The starting design is a 121-residue nanobody set against a Mor transcription activator domain-containing protein from Ruegeria sp. ANG-R. The structures and the effects on binding described here are all computed, and experiments might disagree.

Target sequence: MVWKGDMADVADICGEDVALQLCERLPGIVVNVPKVVIETGYITKLDVDIAERLVAGFGGDRVYVPSQRPTFRETFAAIECLVDKGLTVPQIALRLGYTESWVRRCRKKAGAPQIPNKPDPRQLPLF

Starting nanobody: QVQLVESGGGLVQAGGSLRLSCAASGFLSDDNTDHWYRQAPGKEREWVAAIRIRTGNTHYADSVKGRFTISRDNAKNTVYLQMNSLKPEDTAVYYCNVRDRYYYYISYDYWGQGTQVTVSS

Folding the sequences together gives this model.
């Protein structure tokens, strides 16, 4: 299984079965992991042994559980992370596997300012 | 852009100690996980230890728990692996990894080139 992002960390730290159950039962959820297992919140959707291992590894932290299909919020957040690193729309589209048109539509829907089609000569190079 | 440079590897007798360092340069967010992995010849890469920078929480593979300590100097942007009570089976190339999360939806894995650790009997 190839894990990405927080699920890679969960798989390494807590075990692959913890990452699997998170993805199965809480796709697309940001889980604020309590410091101890409690009877409220998203951790109650997990088997007790899974919840205990997640709390042991990530208590007081938060983990993102990916969806099978990215939501608009997930798509926009991914785009904006690359904007903050100085990538242009063509570079973002290539890296994420989207079209340039799709990237622009997501940003317009979110009300984000336009980015130039060509790199601004004043932007820092990625390499 | 982001470069990770490991150092501190070498040859050591069983029972000895080494301290590995991984210095990061370039732009990293304040929400990442630093890891150490290792790979012995002919074997798959193995996770060794992790530190979550936001909480300071540390984690270890069972094979190294109690012997290895991961730590971080935030001012130097450097992660360390203190390896005590070394055994021949700890012999491997040790890799630093930073799993950088700018937002919780996206991560980038940065890898160092590795540093050799050899533990002789």
């Amino acid at each position: 299984m190839v894990w990405k992002g927080d699920m890679a960390d969960v798989a390494d730290i807590c075990g692959e079965d913890v990452a699997l159950q998170l993805c199965e039962r809480l796709p697309g959820i940001v889980v604020n992991v309590p410091k101890v297992v409690i009877e409220t919140g998203y951790i109650t959707k997990l088997d007790v042994d899974i919840a205990e291992r997640l709390v042991a590894g990530f208590g007081g932290d938060r983990v993102y559980v990916p969806s099978q299909r990215p939501t608009f919020r997930e798509t926009f957040a991914a785009i904006e992370c690359l904007v903050d690193k100085g990538l242009t729309v063509p570079q973002i589209a290539l890296r994420l596997g989207y079209t340039e048109s799709w990237v622009r539509r997501c940003r317009k829907k979110a009300g984000a300012p336009q980015i130039p089609n060509k790199p601004d000569p004043r932007q820092l190079p990625l390499f | 852009q982001v470069q990770l440079v490991e150092s501190g590897g070498g040859l050591v007798q069983a029972g000895g100690s080494l301290r590995l360092s991984c210095a990061a340069s370039g732009f990293l967010s304040d929400d990442n996980t630093d890891h150490w992995y290792r790979q012995a010849p002919g074997k798959e890469r193995e996770w060794v230890a992790a530190i979550r920078i936001r909480t300071g929480n540390t984690h270890y593979a069972d094979s190294v728990k109690g012997r290895f300590t991961i730590s971080r100097d935030n001012a130097k942007n450097t992660v360390y692996l203190q390896m005590n009570s070394l055994k021949p089976e700890d012999t491997a190339v040790y890799y630093c990894n930073v799993r950088d999360r700018y937002y919780y939806y996206i991560s980038y894995d940065y890898w160092g080139q590795g540093t050799q650790v050899t533990v002789s009997s």

Residues are numbered sequentially along each chain, with no antibody scheme applied. The nanobody gathers around an acidic helix on the target. Its Thr33 and His35, in CDR1, hydrogen bond to that helix's Asp9, while framework residues Tyr37 and Trp47 meet the target's Asp12 and Ile13. From CDR2, Arg52 forms salt bridges with the target's Asp6, Asp9 and Asp61, the last on a neighboring strand. CDR3 brings Arg99 and Arg101 to the same helix, then spreads its tyrosines and Ile106 across the target's Val30 and Tyr64 and a second patch around Ala77, Cys81 and Lys85.

Step 1 swaps the nanobody's Tyr102 to Glu, in CDR3, and is predicted to be neutral. The tyrosine lies against the target's Cys81 and Lys85. Glutamate keeps the Cys81 contact and forms a salt bridge with the lysine, while the nanobody's Ala50 loses touch with target Ile13. A charge pair seems a fair trade for the ring here, and the starting design remains the running best.

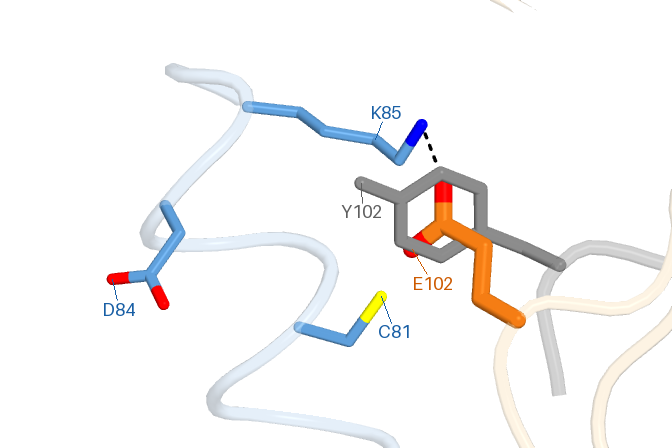
Tyr102 to Glu near target Cys81, Asp84 and Lys85, with the old side chain in gray, the new one in orange and target residues in blue. Each close-up shows one of several predicted models, with close polar atoms joined by dashes; the description keeps to bonds found in a majority of the models.

Step 2 combines Thr33 to Ile in CDR1 with Arg99 to Lys in CDR3, and the pair scores below the running best. Both original residues engage the target's Asp9, threonine by a hydrogen bond and arginine by a salt bridge. Isoleucine has no hydroxyl, and lysine offers fewer hydrogen bonds than arginine. Either could matter, but the variant has no reliable pose to inspect.

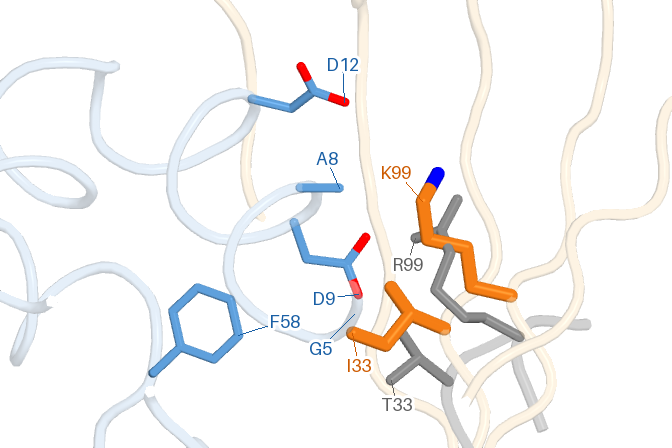
Arg99 to Lys and Thr33 to Ile, with target Gly5, Ala8, Asp9 and Asp12.

In step 3, Arg52 to Tyr in CDR2 comes out about level in the prediction. The salt bridges to the target's aspartates go, but tyrosine hydrogen bonds to Asp9 and rests against Phe58 and Asp61. The pose shifts, so that the nanobody's Thr33 leaves Asp9 while its Thr55 and Asn57 gain hydrogen bonds to Asp61. These new bonds may make up for the lost charge. Arg52 stays.

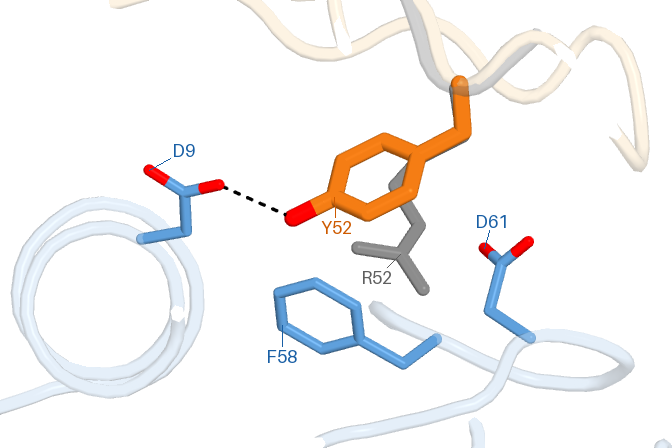
Arg52 to Tyr beside target Asp9, Phe58 and Asp61, with the old binder laid onto the new pose.

Step 4 changes Arg99 to Tyr, which makes the nanobody far less likely to bind, by the model. Arginine runs along the target's Gly5 and Ala8 and pairs its charge with Asp9. With tyrosine there, no convincing complex emerges. A stiff, uncharged ring presumably cannot copy that combination of slender reach and positive tip.

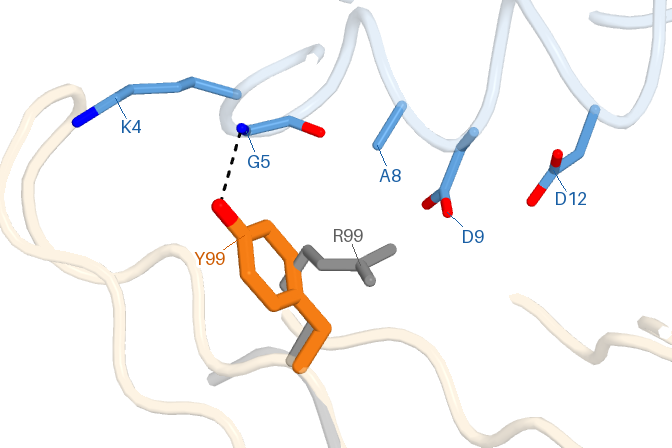
Arg99 to Tyr, with target Gly5, Ala8, Asp9 and Asp12.

Step 5 makes Arg54 to Ile in CDR2 along with Tyr102 to Leu and Tyr105 to Phe in CDR3, a set predicted to be deleterious. Arg54 has a salt bridge to the target's Asp61, though it also sits near the like-charged Arg62. Tyr102 covers target Cys81 and Lys85, and Tyr105 touches Tyr64, Glu74 and Ala77. Every swap removes a polar group, but the resulting pose is too uncertain to show which loss counts.

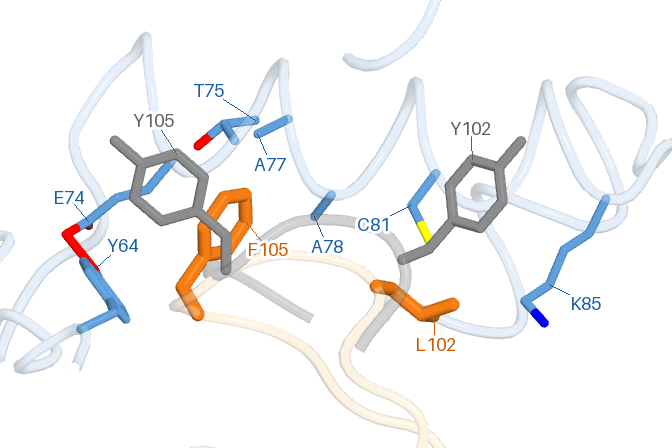
Tyr105 to Phe and Tyr102 to Leu, laid onto the earlier design's pose, near target Tyr64, Glu74, Ala77, Cys81 and Lys85.

In step 6, Arg99 to Val and Asp100 to Ala together fall far behind in the prediction. These CDR3 neighbors form salt bridges with the target's Asp9 and Lys85 respectively, and short hydrocarbon side chains can make neither. The model cannot place the variant with confidence. Losing Arg99 might be enough, given step 4, though the swaps are not separated here.

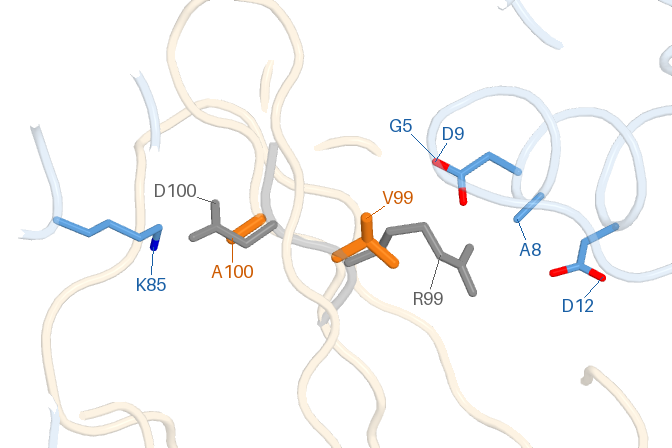
Arg99 to Val and Asp100 to Ala, laid onto the earlier design's pose, with target Gly5, Asp9 and Lys85.

Step 7 alters CDR3 with Arg99 to Pro, Tyr103 to Leu and Tyr104 to Lys, and scores far below the running best. Proline cannot supply the salt bridge to the target's Asp9. Also gone are the ring at 103, against target Ala77 and Cys81, and the ring at 104, against Val30 and Tyr64. No dependable pose remains, and the missing arginine is again a suspect without being the only one.

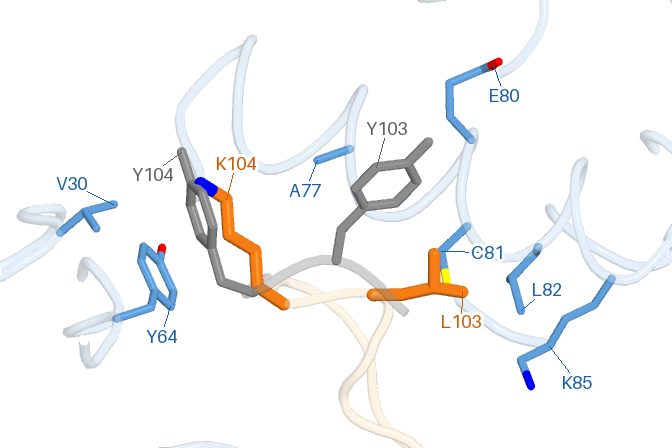
Tyr103 to Leu and Tyr104 to Lys, laid onto the earlier design's pose, with target Val30, Tyr64, Ala77 and Cys81.

Step 8 tries Tyr104 to Leu, and the predicted effect is neutral. Leucine settles against the same target residues as the tyrosine, Val30 and Tyr64. This strand surface appears to need nonpolar contact more than a ring or hydroxyl in particular. The running best keeps its tyrosine.

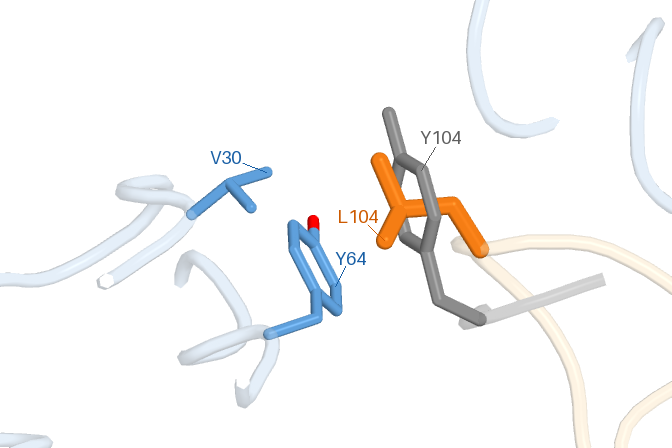
Tyr104 to Leu beside target Val30 and Tyr64.

Step 9, Thr33 to Asn in CDR1, comes out ahead in the prediction and becomes the running best. Threonine hydrogen bonds to the target's Asp9, whereas asparagine only brushes Asp6 and Asp9. Elsewhere, the nanobody's Arg101 gains a hydrogen bond to the backbone of target Arg62, and its Tyr104 slips off Val30. The benefit may come from this resettling of CDR3, since the asparagine's own contacts do not explain it.

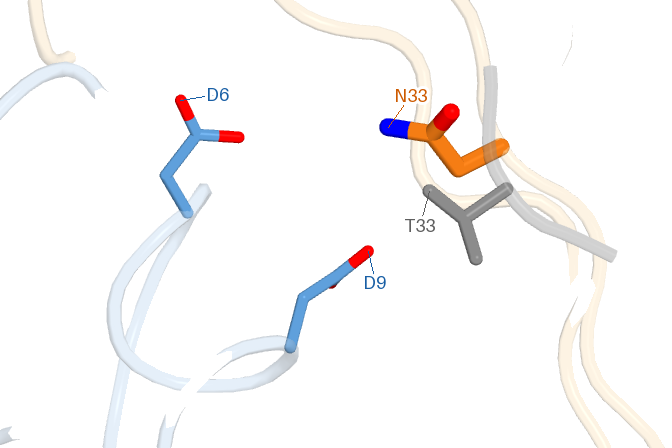
Thr33 to Asn near target Asp6 and Asp9.

Step 10 swaps Tyr103 to Val and leaves the design less likely to bind, by the model. In the running best this CDR3 tyrosine merely grazes the target's Ala77 and Cys81, yet the valine variant has no trustworthy pose. So light a contact hardly accounts for that. Perhaps valine, which branches close to the backbone, changes the shape the loop prefers.

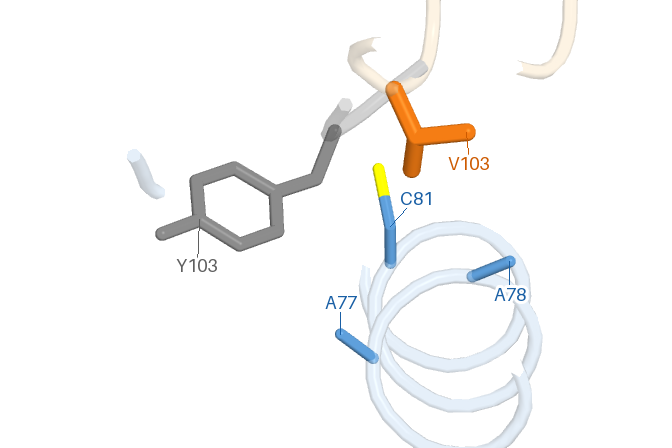
Tyr103 to Val, with target Ala77, Ala78 and Cys81.

In step 11, Leu28 to Ala in CDR1 is predicted to be deleterious. The leucine has no lasting contact with the target, but trimming it leaves the nanobody's placement uncertain. The contacts give no reason, though it may help support the nanobody's own loops. Leu28 is kept.

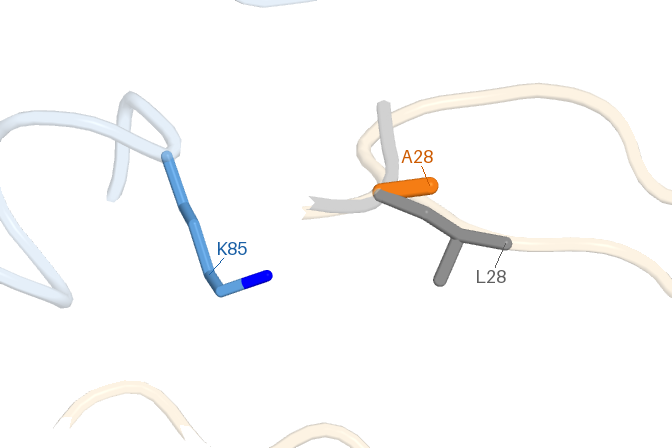
Leu28 to Ala, laid onto the earlier design's pose, with target Lys85.

Step 12 changes Asp100 to Pro in CDR3 and scores above the running best, which it replaces. The salt bridge to the target's Lys85 disappears, and proline only skims Gly5 and Asp6. The pose moves, giving the nanobody's Arg101 a backbone-to-backbone hydrogen bond with target Asp6 and bringing its Tyr102 onto Tyr64 and its Tyr103 onto Lys4. Proline restricts the backbone and may encourage this arrangement, which seems worth more than the lost charge pair.

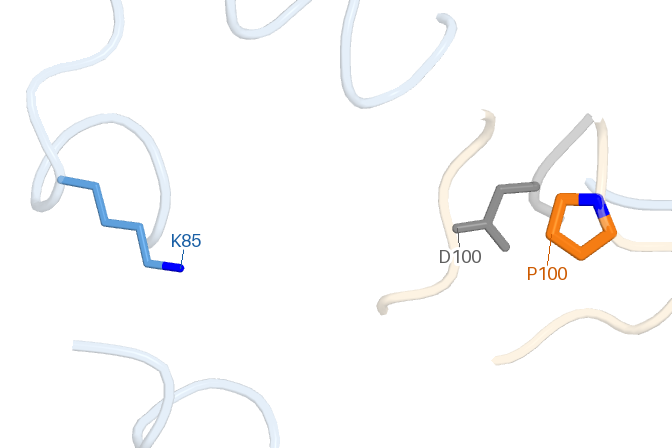
Asp100 to Pro, with target Lys85.

Step 13 combines Tyr102 to Met, Tyr103 to Glu and Asp109 to Ser, all in CDR3, and is predicted to be strongly deleterious. The tyrosines now lie against the target's Tyr64 and Lys4 respectively, while Asp109 scarcely reaches Arg95. Removing both rings may undo the loop's new packing, but the model finds no firm pose and the blame cannot be divided.

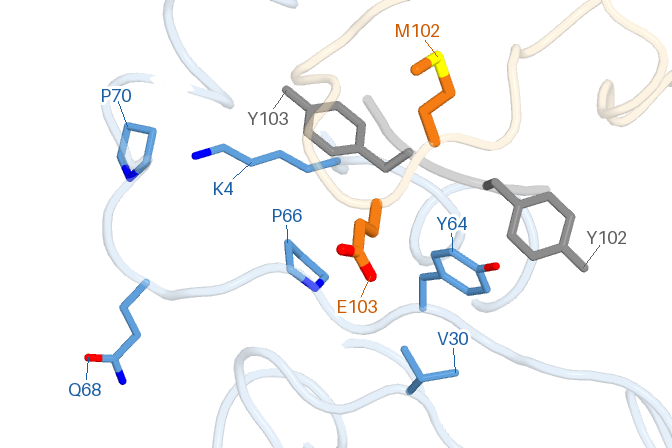
Tyr103 to Glu and Tyr102 to Met, with target Lys4, Val30, Tyr64 and Pro66.

Step 14 makes Arg101 to Asn, which comes out behind in the prediction. Arginine holds the target's Asp6 through packing, a salt bridge and a backbone hydrogen bond, while the shorter, neutral asparagine makes only glancing contact. As the pose shifts, the nanobody's Tyr103 moves from target Lys4 to Ala77, and its Arg54 settles against Arg62. In this setting, the new contacts apparently fail to replace the hold on Asp6.

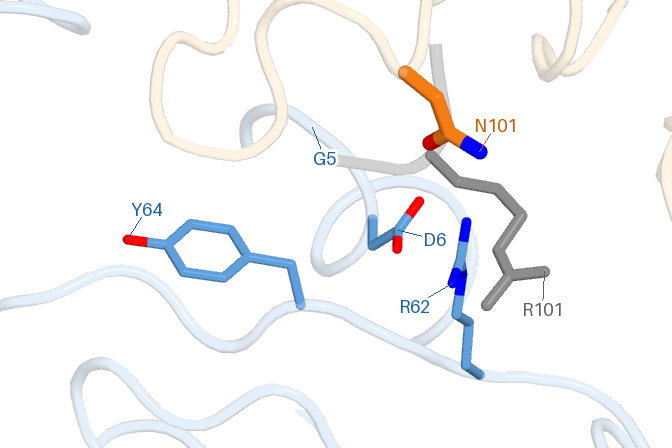
Arg101 to Asn near target Gly5, Asp6, Arg62 and Tyr64.

Step 15 joins Asn57 to Asp in CDR2 with Arg101 to Asn and Tyr102 to Glu in CDR3. The trio is predicted to be beneficial, and all three swaps carry forward. Position 57 stays peripheral, near the target's Gly59. In a shifted pose, Asn101 and Tyr103 lie against target Tyr64, which Glu102 only just reaches, and the nanobody's Arg54 leans on Arg62. Asn101 alone scored lower on this same design, so its companions change the result, though which of them matters is unknown.

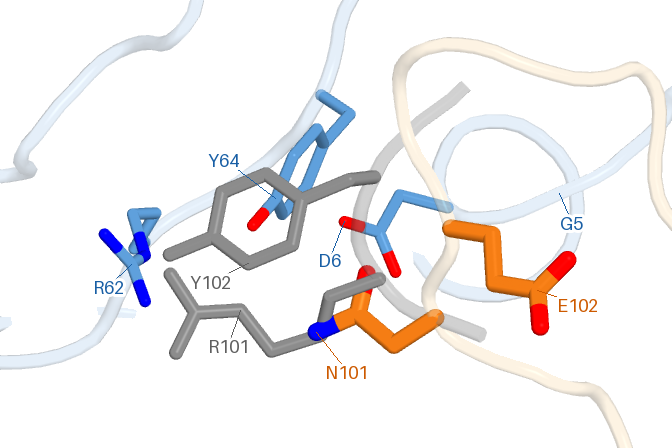
Arg101 to Asn and Tyr102 to Glu, with target Asp6, Arg62 and Tyr64.

In step 16, Tyr103 to Lys and Tyr108 to His, both in CDR3, make the design more likely to bind, by the model, and give a new running best. Lysine keeps the tyrosine's contacts with the target's Val30 and Tyr64, plausibly through its long hydrocarbon stem. Histidine trades packing against target Leu82 and Arg95 for a hydrogen bond to the Arg95 backbone. The pose adjusts, bringing the nanobody's Tyr104 onto Ala77 and its Tyr105 onto Ala78 and Leu96. That added packing may help, but neither swap can take the credit alone.

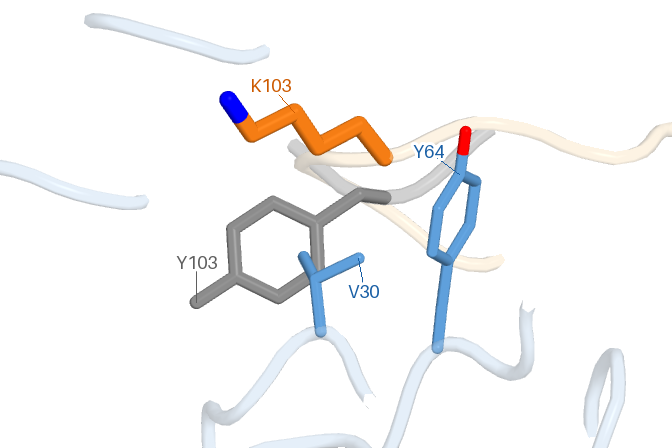
Tyr103 to Lys beside target Val30 and Tyr64, with the old binder laid onto the new pose.

Step 17 pairs Phe27 to Ser in CDR1 with Pro100 to Asp in CDR3, and scores about the same as the running best. Neither position holds a steady contact before or after. With a change of pose, the nanobody's Asn101 gains a hydrogen bond to target Asp6, while its Tyr105 leaves Ala78 and Leu96 and its Ile106 leaves Lys4. The proline may matter less in this remodeled loop, though the second swap clouds the comparison. Neither is adopted.

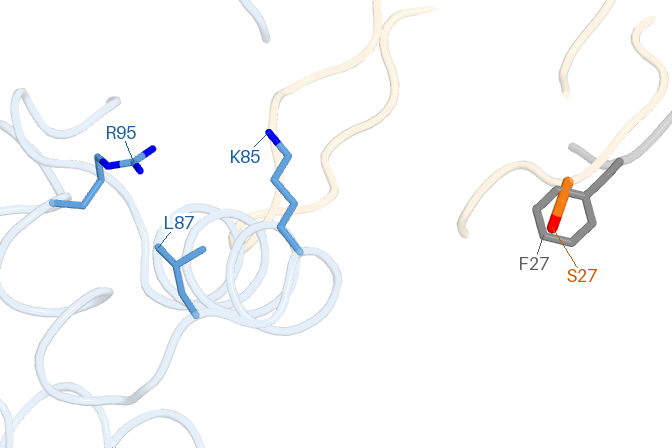
Phe27 to Ser, with target Lys85, Leu87 and Arg95.

Step 18, Arg54 to Lys in CDR2, scores far below the running best. Arginine lies against the target's Asp61 and Arg62, despite sharing the latter's charge, and with lysine the model loses confidence in the complex. Since the charge is unchanged, shape is the likelier cause. Arginine's flat guanidinium group can stack against another arginine in a way that neither lysine nor the isoleucine of step 5 can.

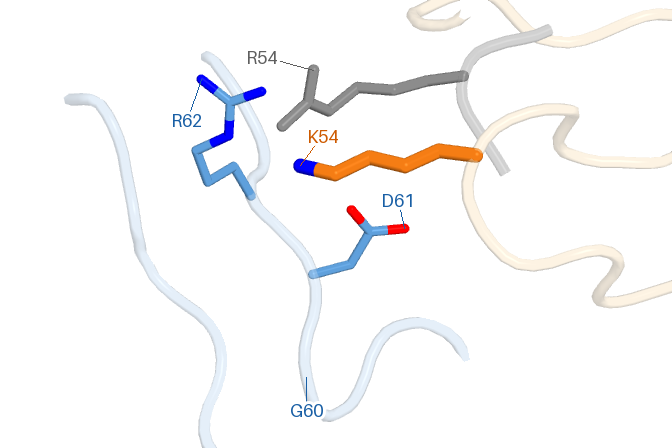
Arg54 to Lys, with target Gly60, Asp61 and Arg62.

The best design overall is the one from step 16, which scores far above the start and has a confidently predicted interface. It carries Thr33 to Asn, Asn57 to Asp, Asp100 to Pro, Arg101 to Asn, Tyr102 to Glu, Tyr103 to Lys and Tyr108 to His.

Final nanobody: QVQLVESGGGLVQAGGSLRLSCAASGFLSDDNNDHWYRQAPGKEREWVAAIRIRTGDTHYADSVKGRFTISRDNAKNTVYLQMNSLKPEDTAVYYCNVRPNEKYYISHDYWGQGTQVTVSS

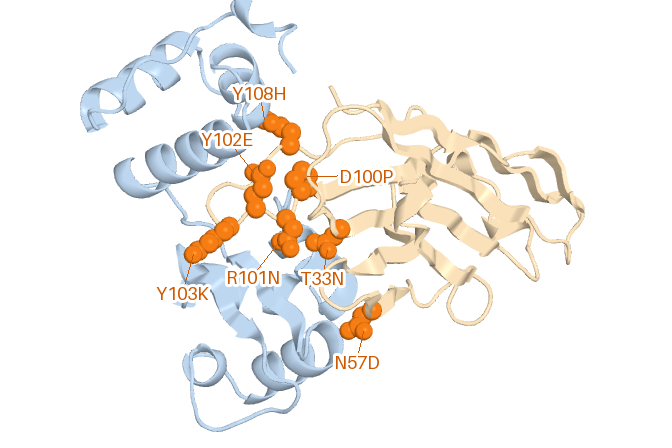
The whole final complex, with the target in pale blue, the binder in pale orange and side chains that differ from the start as orange spheres.

Against this target, the predictions favor a firm hold on the acidic helix and the strand beside it. The nanobody's Arg99 pairs with target Asp9, and every variant lacking it scores lower. Arg54 lies along target Asp61 and Arg62 and seems to need arginine's shape. Position 52 can use either arginine's salt bridges or tyrosine's hydrogen bond and packing. Around these, the nanobody's His35 and Tyr37 hydrogen bond to target Asp9 and Asp12, while its Trp47 and His59 cover Ile13.

In CDR3, the predictions favor side chains with enough nonpolar surface to spread over the target: Lys103 on Val30 and Tyr64, Tyr104 and Tyr105 on Ala77, Ala78 and Leu96, and Ile106 on Lys4 and Pro66. The nanobody's His108 and Tyr110 add hydrogen bonds to target Arg95, while a salt bridge to Lys85 appears dispensable. Asn33 and Pro100 each help when introduced, despite little direct contact. The model's results argue against replacing Arg99 or Arg54, even with lysine, against alanine at 28 or valine at 103, and against removing Arg101 without accompanying changes.